The target was cytochrome b5.

Target sequence: MAEQSHKEVKYYTLEEIQKHNHSKSTWLILHHKVYDLTKFLEEHPGGEEVLREQAGGDATENFEDVGHSTDARELSKTYIIGELHPDDRAKLSKPSES

Starting nanobody, numbered sequentially along its chain: QVQLQESGGGLVQAGGSLRLSCAASEHISGITAMGWFRQAPGKEREFVAAILWKRDKAYYADSVKGRFTISRDNAKRTQYLQMSSLKPEDTAVYYCAAGRVGLFPFLPEEWEYWGQGTQVTVSS

Modelled complex:
Amino acid sequence: MAEQSHKEVKYYTLEEIQKHNHSKSTWLILHHKVYDLTKFLEEHPGGEEVLREQAGGDATENFEDVGHSTDARELSKTYIIGELHPDDRAKLSKPSES
Amino acid sequence: QVQLQESGGGLVQAGGSLRLSCAASEHISGITAMGWFRQAPGKEREFVAAILWKRDKAYYADSVKGRFTISRDNAKRTQYLQMSSLKPEDTAVYYCAAGRVGLFPFLPEEWEYWGQGTQVTVSS
């Protein structure tokens, strides 16, 4: 079933995403999609510290390495706000390497 | 058959301390974390603390941070929750948990194995 509305993709640069690494704004990148988890964490006290190390950056490998419940995967989809800008995708693999 | 068994619960005065233990009956293949949740009467099960093995790091709910310490002894397949400066609000059944956990240890549905719970009661 196709969506009846056309879809526009919002792109965010890595520099912009990296600024969202604190309690008032927490973003993650999973599979090049950008997630704003700020409100999610307001409902889960203690979760901010857990996500702090990943906030503002790419958490894809950590997310897939251990697996997550169906509920966690569905929950993450509701917080997608856009995608990582294509020009910045190569920067994710290893910031200290290329 | 993996079983988790909590011990160390009981009645304690406000300001006191308790140490909870959680032992696994056998090696659990594939788990990456152990943790603690608690549930007071009439409330939802809430996250208390977790230790994630690959990150070698412990995480705490804001309400217990600075007062509770989670640790583990890998050789004994046991984790511990040292609780200090206890308050009446800490009164709950405390559950040990284990599982494959990554980004969301604070979600109960991410945890595969659970203990039966041990009652902690903090009196004024």

Nothing was measured in the lab: all structures were computed, and each outcome reflects a model's assessment of the interface.

The first variant, R55Q/R100L/L107N, greatly underperformed the starting design in silico. In the binder's CDR2, R55 had hydrogen-bonded to the backbone of target V50. In CDR3, L107 had rested against target F40 and H44, while R100 only grazed D65 to G67. The variant could not be placed reliably, so its contacts were unknown, but polar asparagine was plausibly a poor partner for an aromatic surface.

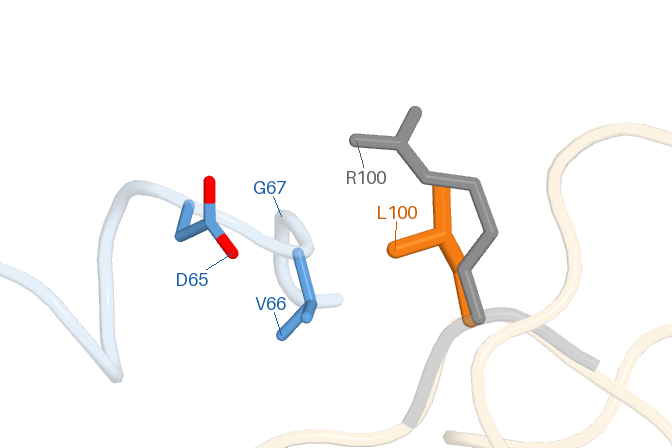
R100L laid onto the earlier pose near target D65, V66 and G67, with the old side chain gray, the new one orange and target residues blue. In every panel, a dashed line is a polar contact in that particular model; the text counts only contacts that most of the models share.

With W53L/K54R/R100E, predicted affinity decreased sharply, and no dependable binding mode emerged. Binder W53 had made no steady target contact, whereas its CDR2 neighbor K54 had formed a salt bridge with target D65. Arginine preserved that positive charge, but glutamate at position 100 may have brought a repulsive one near D65.

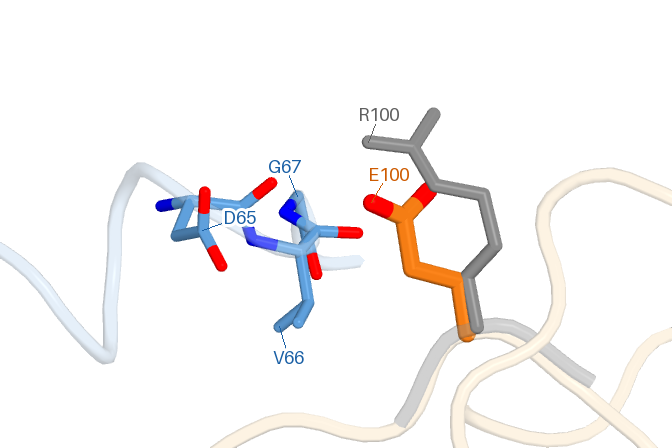
R100E laid onto the earlier pose beside target D65, V66 and G67.

R100V/F104H/F106N was expected to be a much weaker binder. In CDR3, F104 had lain against target L37, F40 and L51, and F106 against F40, L41, H44, G47 and V50. The new pose was uncertain, but polar replacements probably could not repay the cost of shedding water on so hydrophobic a surface.

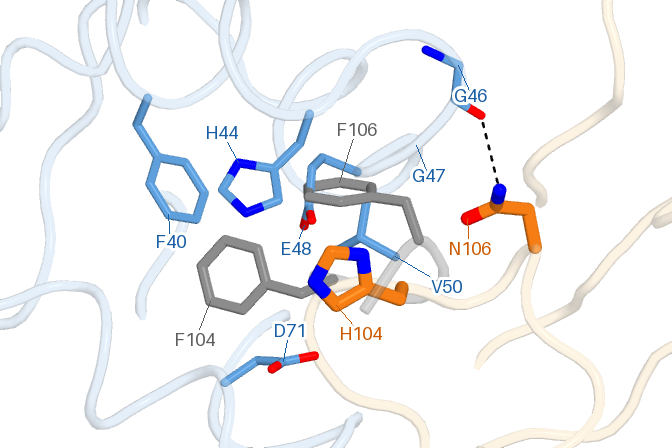
F104H and F106N with target F40, H44, V50 and nearby residues.

The substitutions F106Q/L107E/E110Q were predicted to diminish binding severely, leaving no trustworthy pose. They made two hydrophobic binder residues beside target F40 and H44 polar, and neutralized E110, which had hydrogen-bonded to target H68 and S69. Any of these could have contributed.

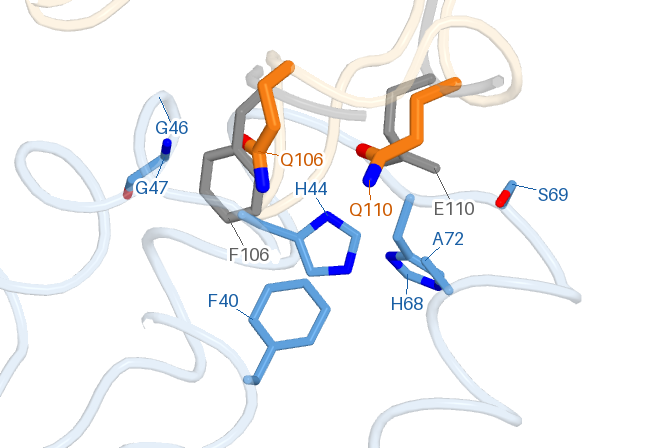
F106Q and E110Q with target F40, H44, H68 and S69.

V101M/G102T/E109T underperformed in silico, and its placement was unresolved. Binder V101 and G102 had only brushed the target around V66, and E109 had sat near the like charge of target D71. Removing that repulsion should in principle help, so the larger side chains at 101 and 102 may have crowded the target or altered the bend of CDR3.

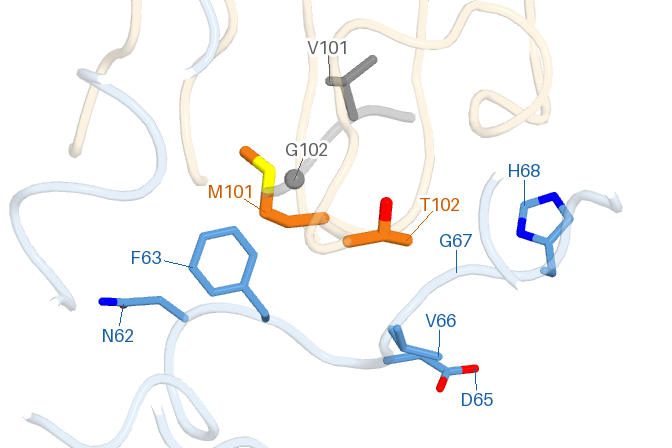
V101M and G102T near target N62, D65, V66 and G67.

R55Y/Y59N/F104L was far less likely to bind, by the model, which found no convincing arrangement. The variant replaced the arginine that bonded to target V50, the CDR2 tyrosine that covered target E49 and V50, and a central CDR3 phenylalanine. Leucine kept position 104 hydrophobic, though it offered less surface than the ring.

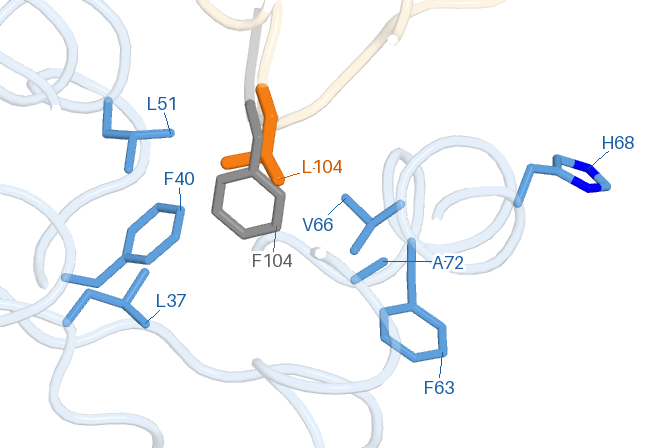
F104L among target L37, F40, L51 and F63.

A58N/Y59V/E110Q left predicted affinity essentially unchanged. Binder position 58 made no steady contact before or after. V59 still touched target V50 but no longer E49, against which framework K65 now rested. Q110 lost the hydrogen bonds to target H68 and S69, suggesting that these were dispensable in this pose or were compensated. The starting design remained the best so far.

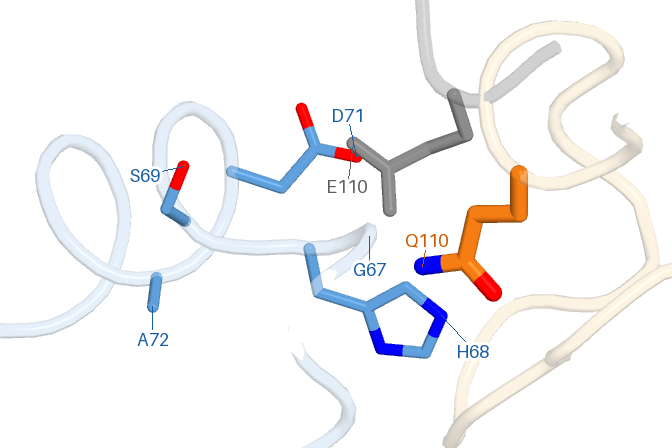
E110Q beside target G67, H68 and S69.

For Y59F/V101T/L107F, predicted affinity decreased. Binder position 59 lost its hydroxyl, position 101 gained one beside target V66, and position 107 acquired a ring next to target F40 and H44. These were modest changes, and without a reliable pose the contacts did not explain the decline.

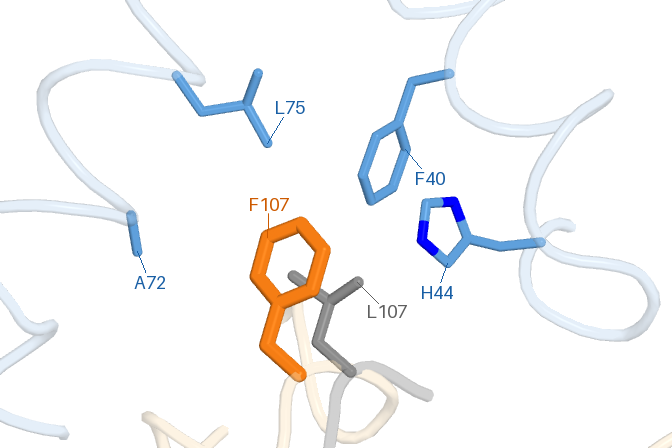
L107F near target F40, H44, A72 and L75.

R55Y/F106Y/L107T was expected to bind much more weakly and could not be docked with confidence. Besides giving up binder R55 and its hydrogen bond, it put hydroxyl groups at both CDR3 positions facing target F40 and H44. A buried hydroxyl needs a partner, which this largely nonpolar patch may not have supplied.

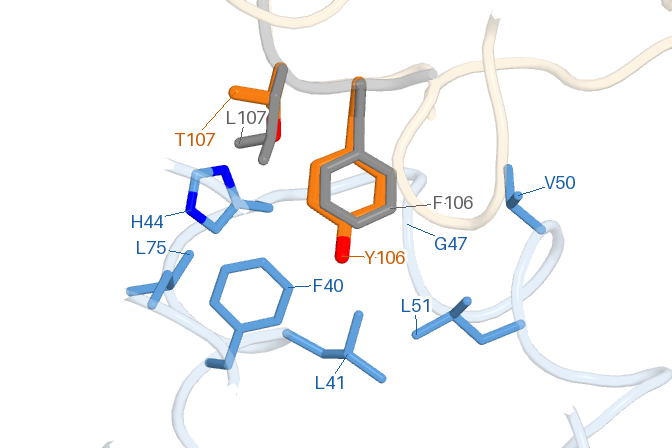
F106Y and L107T laid onto the earlier pose near target F40, L41, H44 and V50.

Y59L/L103I/F106L underperformed by a wide margin in silico, with no settled pose. Binder L103, in CDR3, had nestled against target L51, A59, N62 and F63. All the replacements were hydrophobic, which suggested that shape mattered too: isoleucine branches closer to the backbone than leucine, and leucine lacks the flat face of an aromatic ring.

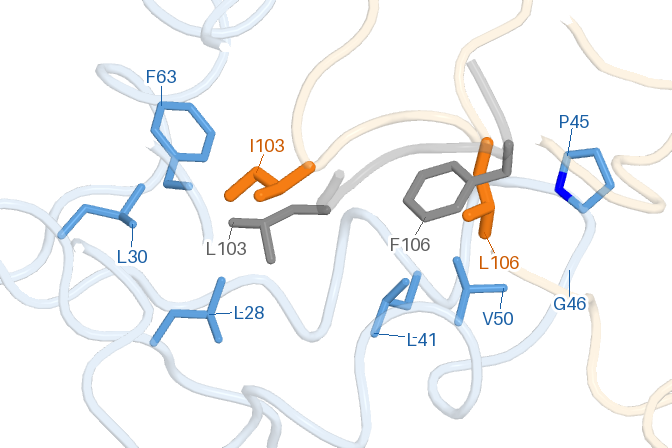
L103I and F106L with target L28, L41, V50 and F63.

P105F/E109G/E112D, all in CDR3, was predicted to boost binding greatly and became the best design so far. Binder P105 had touched only target V50, whereas F105 also reached F63. G109 removed the negative charge near target D71, and D112 made a hydrogen bond to H68 where E112 had had no steady contact.

The pose also shifted. Binder F47 met target G46, L52 met F63, and K54 traded its salt bridge with D65 for a hydrogen bond to the E61 backbone. Binder L103 left target A59 and N62, and now formed backbone hydrogen bonds with D65 and V66. More hydrophobic burial, less repulsion and a freer backbone without proline could all have helped.

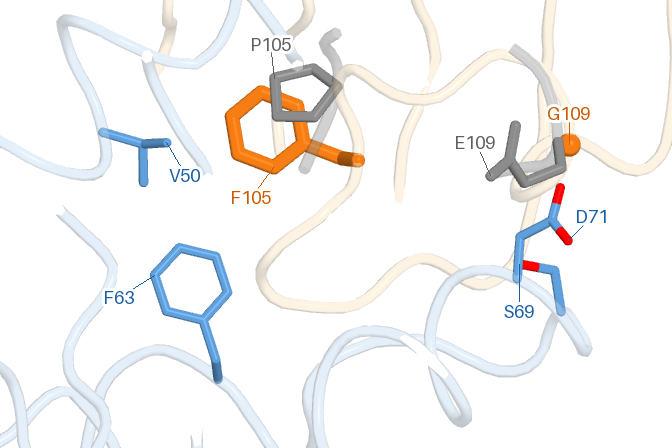
P105F and E109G with target V50, F63, S69 and D71.

Made from this new design, K54R/R55L/G102I showed a steep decrease in predicted affinity and no clear placement. Binder R55 had been forming a salt bridge with target E61 and a hydrogen bond with N62, neither possible for a leucine side chain. Isoleucine may also have been too bulky where G102 skirted the target's F63 to G67 loop.

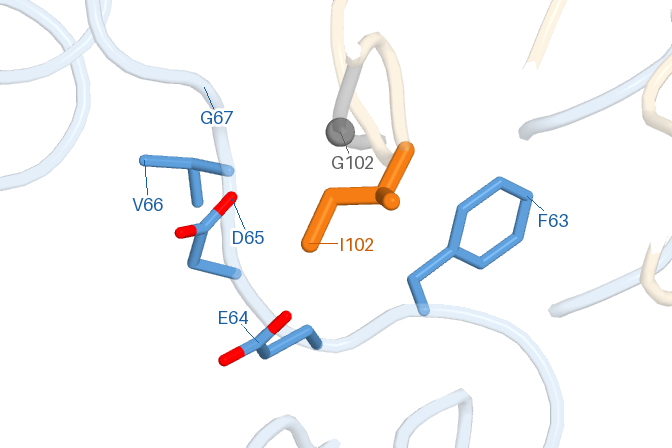
G102I laid onto the earlier pose beside target F63 to G67.

By the model, R100F/L103P/F106L was much less likely to bind, and its pose was undetermined. Binder L103 had contacted target L28, L51, F63 and V66 while pairing its backbone with D65 and V66. Proline has no amide hydrogen and probably disrupted that pairing. The variant also lost the F106 ring beside target F40 and H44, and replaced R100, whose backbone had bonded to H68.

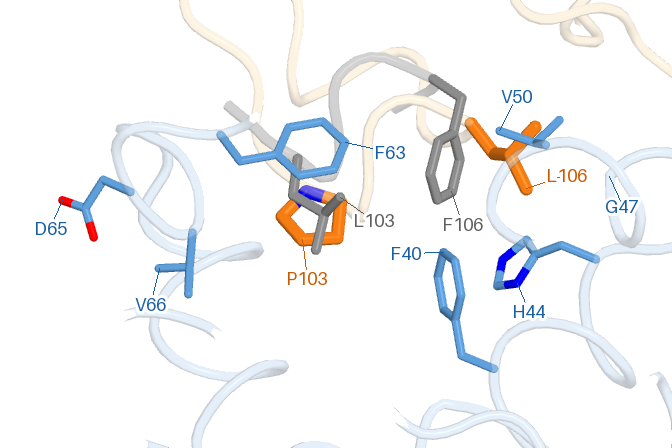
L103P and F106L with target F40, H44, F63, D65 and V66.

M34V/K54R/R100S outperformed the best design so far in silico and took its place. Binder position 34, in CDR1, stayed out of steady contact. R54 formed a salt bridge with target E64 in place of lysine's bond to the E61 backbone. S100 only grazed target H68, giving up a hydrogen bond but removing a positive charge near target R73. Binder R55 gained a salt bridge with E53, while Y59 lost contact with F63. Better charge matching was a plausible cause, though K54R had also appeared in losing variants and could not be credited alone.

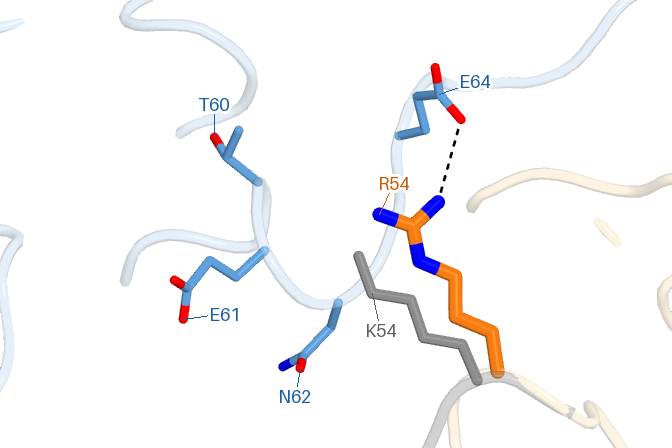
K54R near target T60, E61, N62 and E64.

R55K/F104R/E110Q was predicted to diminish binding drastically, and no credible complex was obtained. Binder F104 had sat among target L37, F40, V66 and A72, a costly place to bury arginine. The variant also altered R55, which engaged target E53, N62 and F63, and E110, which bonded to H68 and S69. E110Q had been tolerated once, but in the earlier pose.

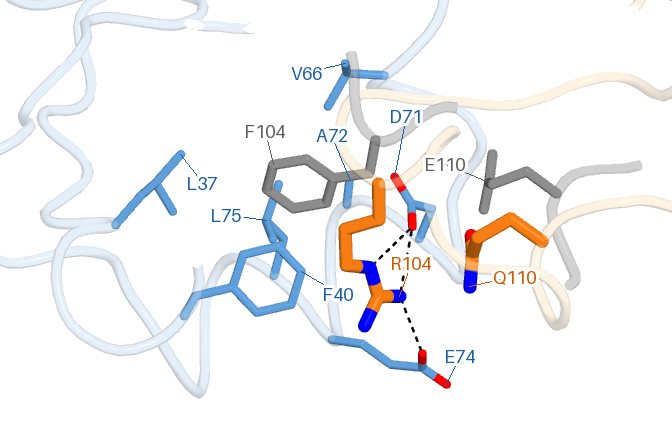
F104R and E110Q with target L37, F40, V66 and A72.

With L103F/F104T/G109L, the nanobody was expected to be a far weaker binder, and its pose moved. Binder F103 now met target L30, L37, F63 and S76, T104 retained only F40, and both lost their backbone hydrogen bonds to the target. L109, like glycine, merely brushed S69. Binder R54 found target T60 and N62, but R55 lost its bonds to E53 and N62. A larger residue followed by a smaller one apparently pulled CDR3 out of register.

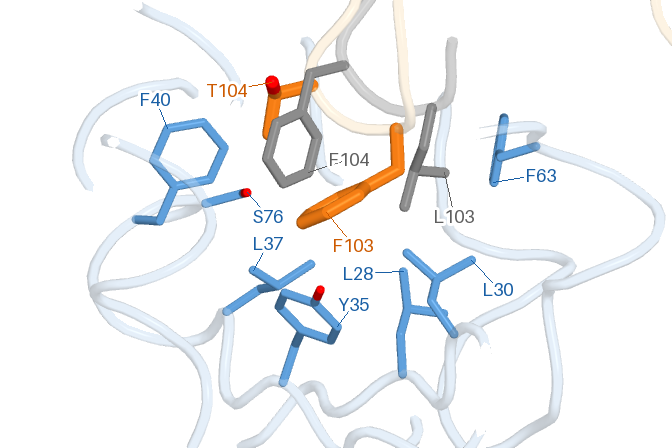
L103F and F104T among target L30, L37, F40, F63 and S76.

S100R/F105P/G109E, which restored three starting residues, decreased predicted affinity greatly. Binder P105 kept target V50 but lost F63, R100 again grazed D65 to G67, and E109 only brushed S69. Early contacts returned, including binder L103 with target A59 and N62, while the salt bridge from binder R54 to E64 disappeared. Since V34, R54 and D112 were still present, they were evidently not enough to sustain the improvement.

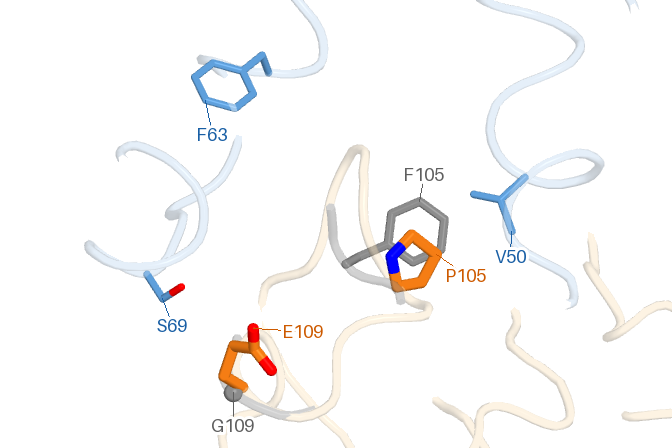
F105P and G109E with target V50, F63 and S69.

R55K/Y59H/L107T underperformed heavily in silico. Binder K55 only skimmed target E61 and N62, without arginine's bonds to E53 and N62. H59 kept target V50 but lost E49 and E53, and the backbone bond from binder Y60 to E49 also vanished. T107 touched target F40 and H44 instead of H44 and A72. Retaining the charge at 55 and a ring at 59 did not preserve the network, perhaps because reach and hydrogen-bond geometry had changed.

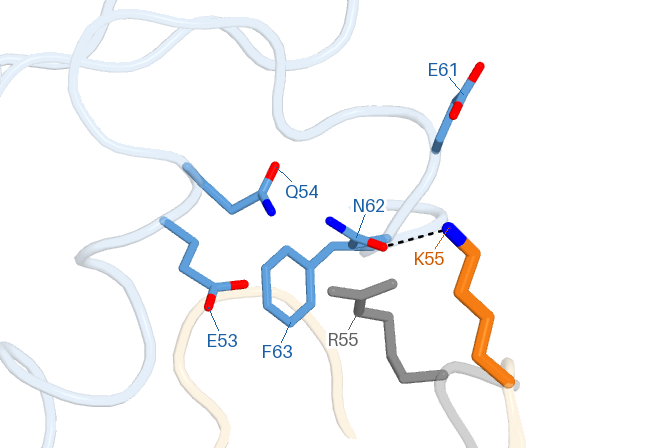
R55K near target E53, E61, N62 and F63.

The best design overall carried M34V/K54R/R100S/P105F/E109G/E112D. It had a confidently modelled interface and was expected to be a much stronger binder than the starting nanobody.

Final sequence: QVQLQESGGGLVQAGGSLRLSCAASEHISGITAVGWFRQAPGKEREFVAAILWRRDKAYYADSVKGRFTISRDNAKRTQYLQMSSLKPEDTAVYYCAAGSVGLFFFLPGEWDYWGQGTQVTVSS

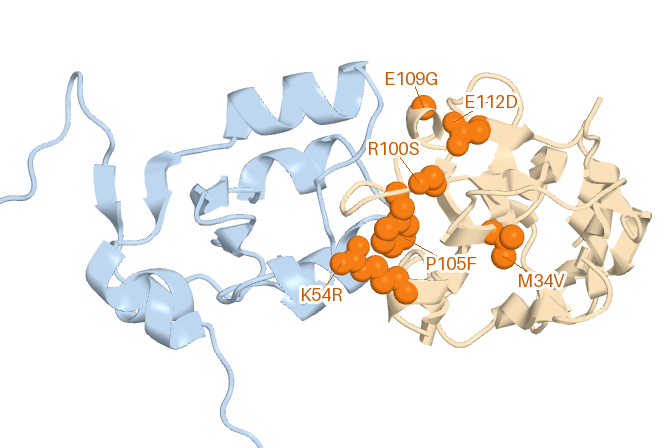
The final complex, with the target pale blue, the binder pale orange and side chains that differ from the start as orange spheres.

For this target, the predictions favored a hydrophobic CDR3 core of particular shape. Binder L103 fitted against target L28, L51, F63 and V66, F104 against L37, F40, V66 and A72, F105 against V50 and F63, and F106 against F40, H44, V50 and L51. L107 extended the patch to H44 and A72. Backbone hydrogen bonds from 103 and 104 to the target's D65 and V66 accompanied the favored pose.

Around that core, the predictions favored long basic and hydrogen-bonding side chains facing the target's acidic residues: binder R54 for E64, R55 for E53 and N62, Y59 for E53 and framework K65 for E49. Binder E110 bonded to target H68 and S69, and small, neutral residues at 100 and 109 avoided like charges near target R73 and D71.

The predictions argued against polar or charged residues at binder positions 104, 106 and 107, proline at 103 or 105, added bulk at 102, and even conservative replacements of R55, L103 or F106. Because every variant combined substitutions, these preferences were inferred from recurring patterns and contacts, and none was established for a single position alone.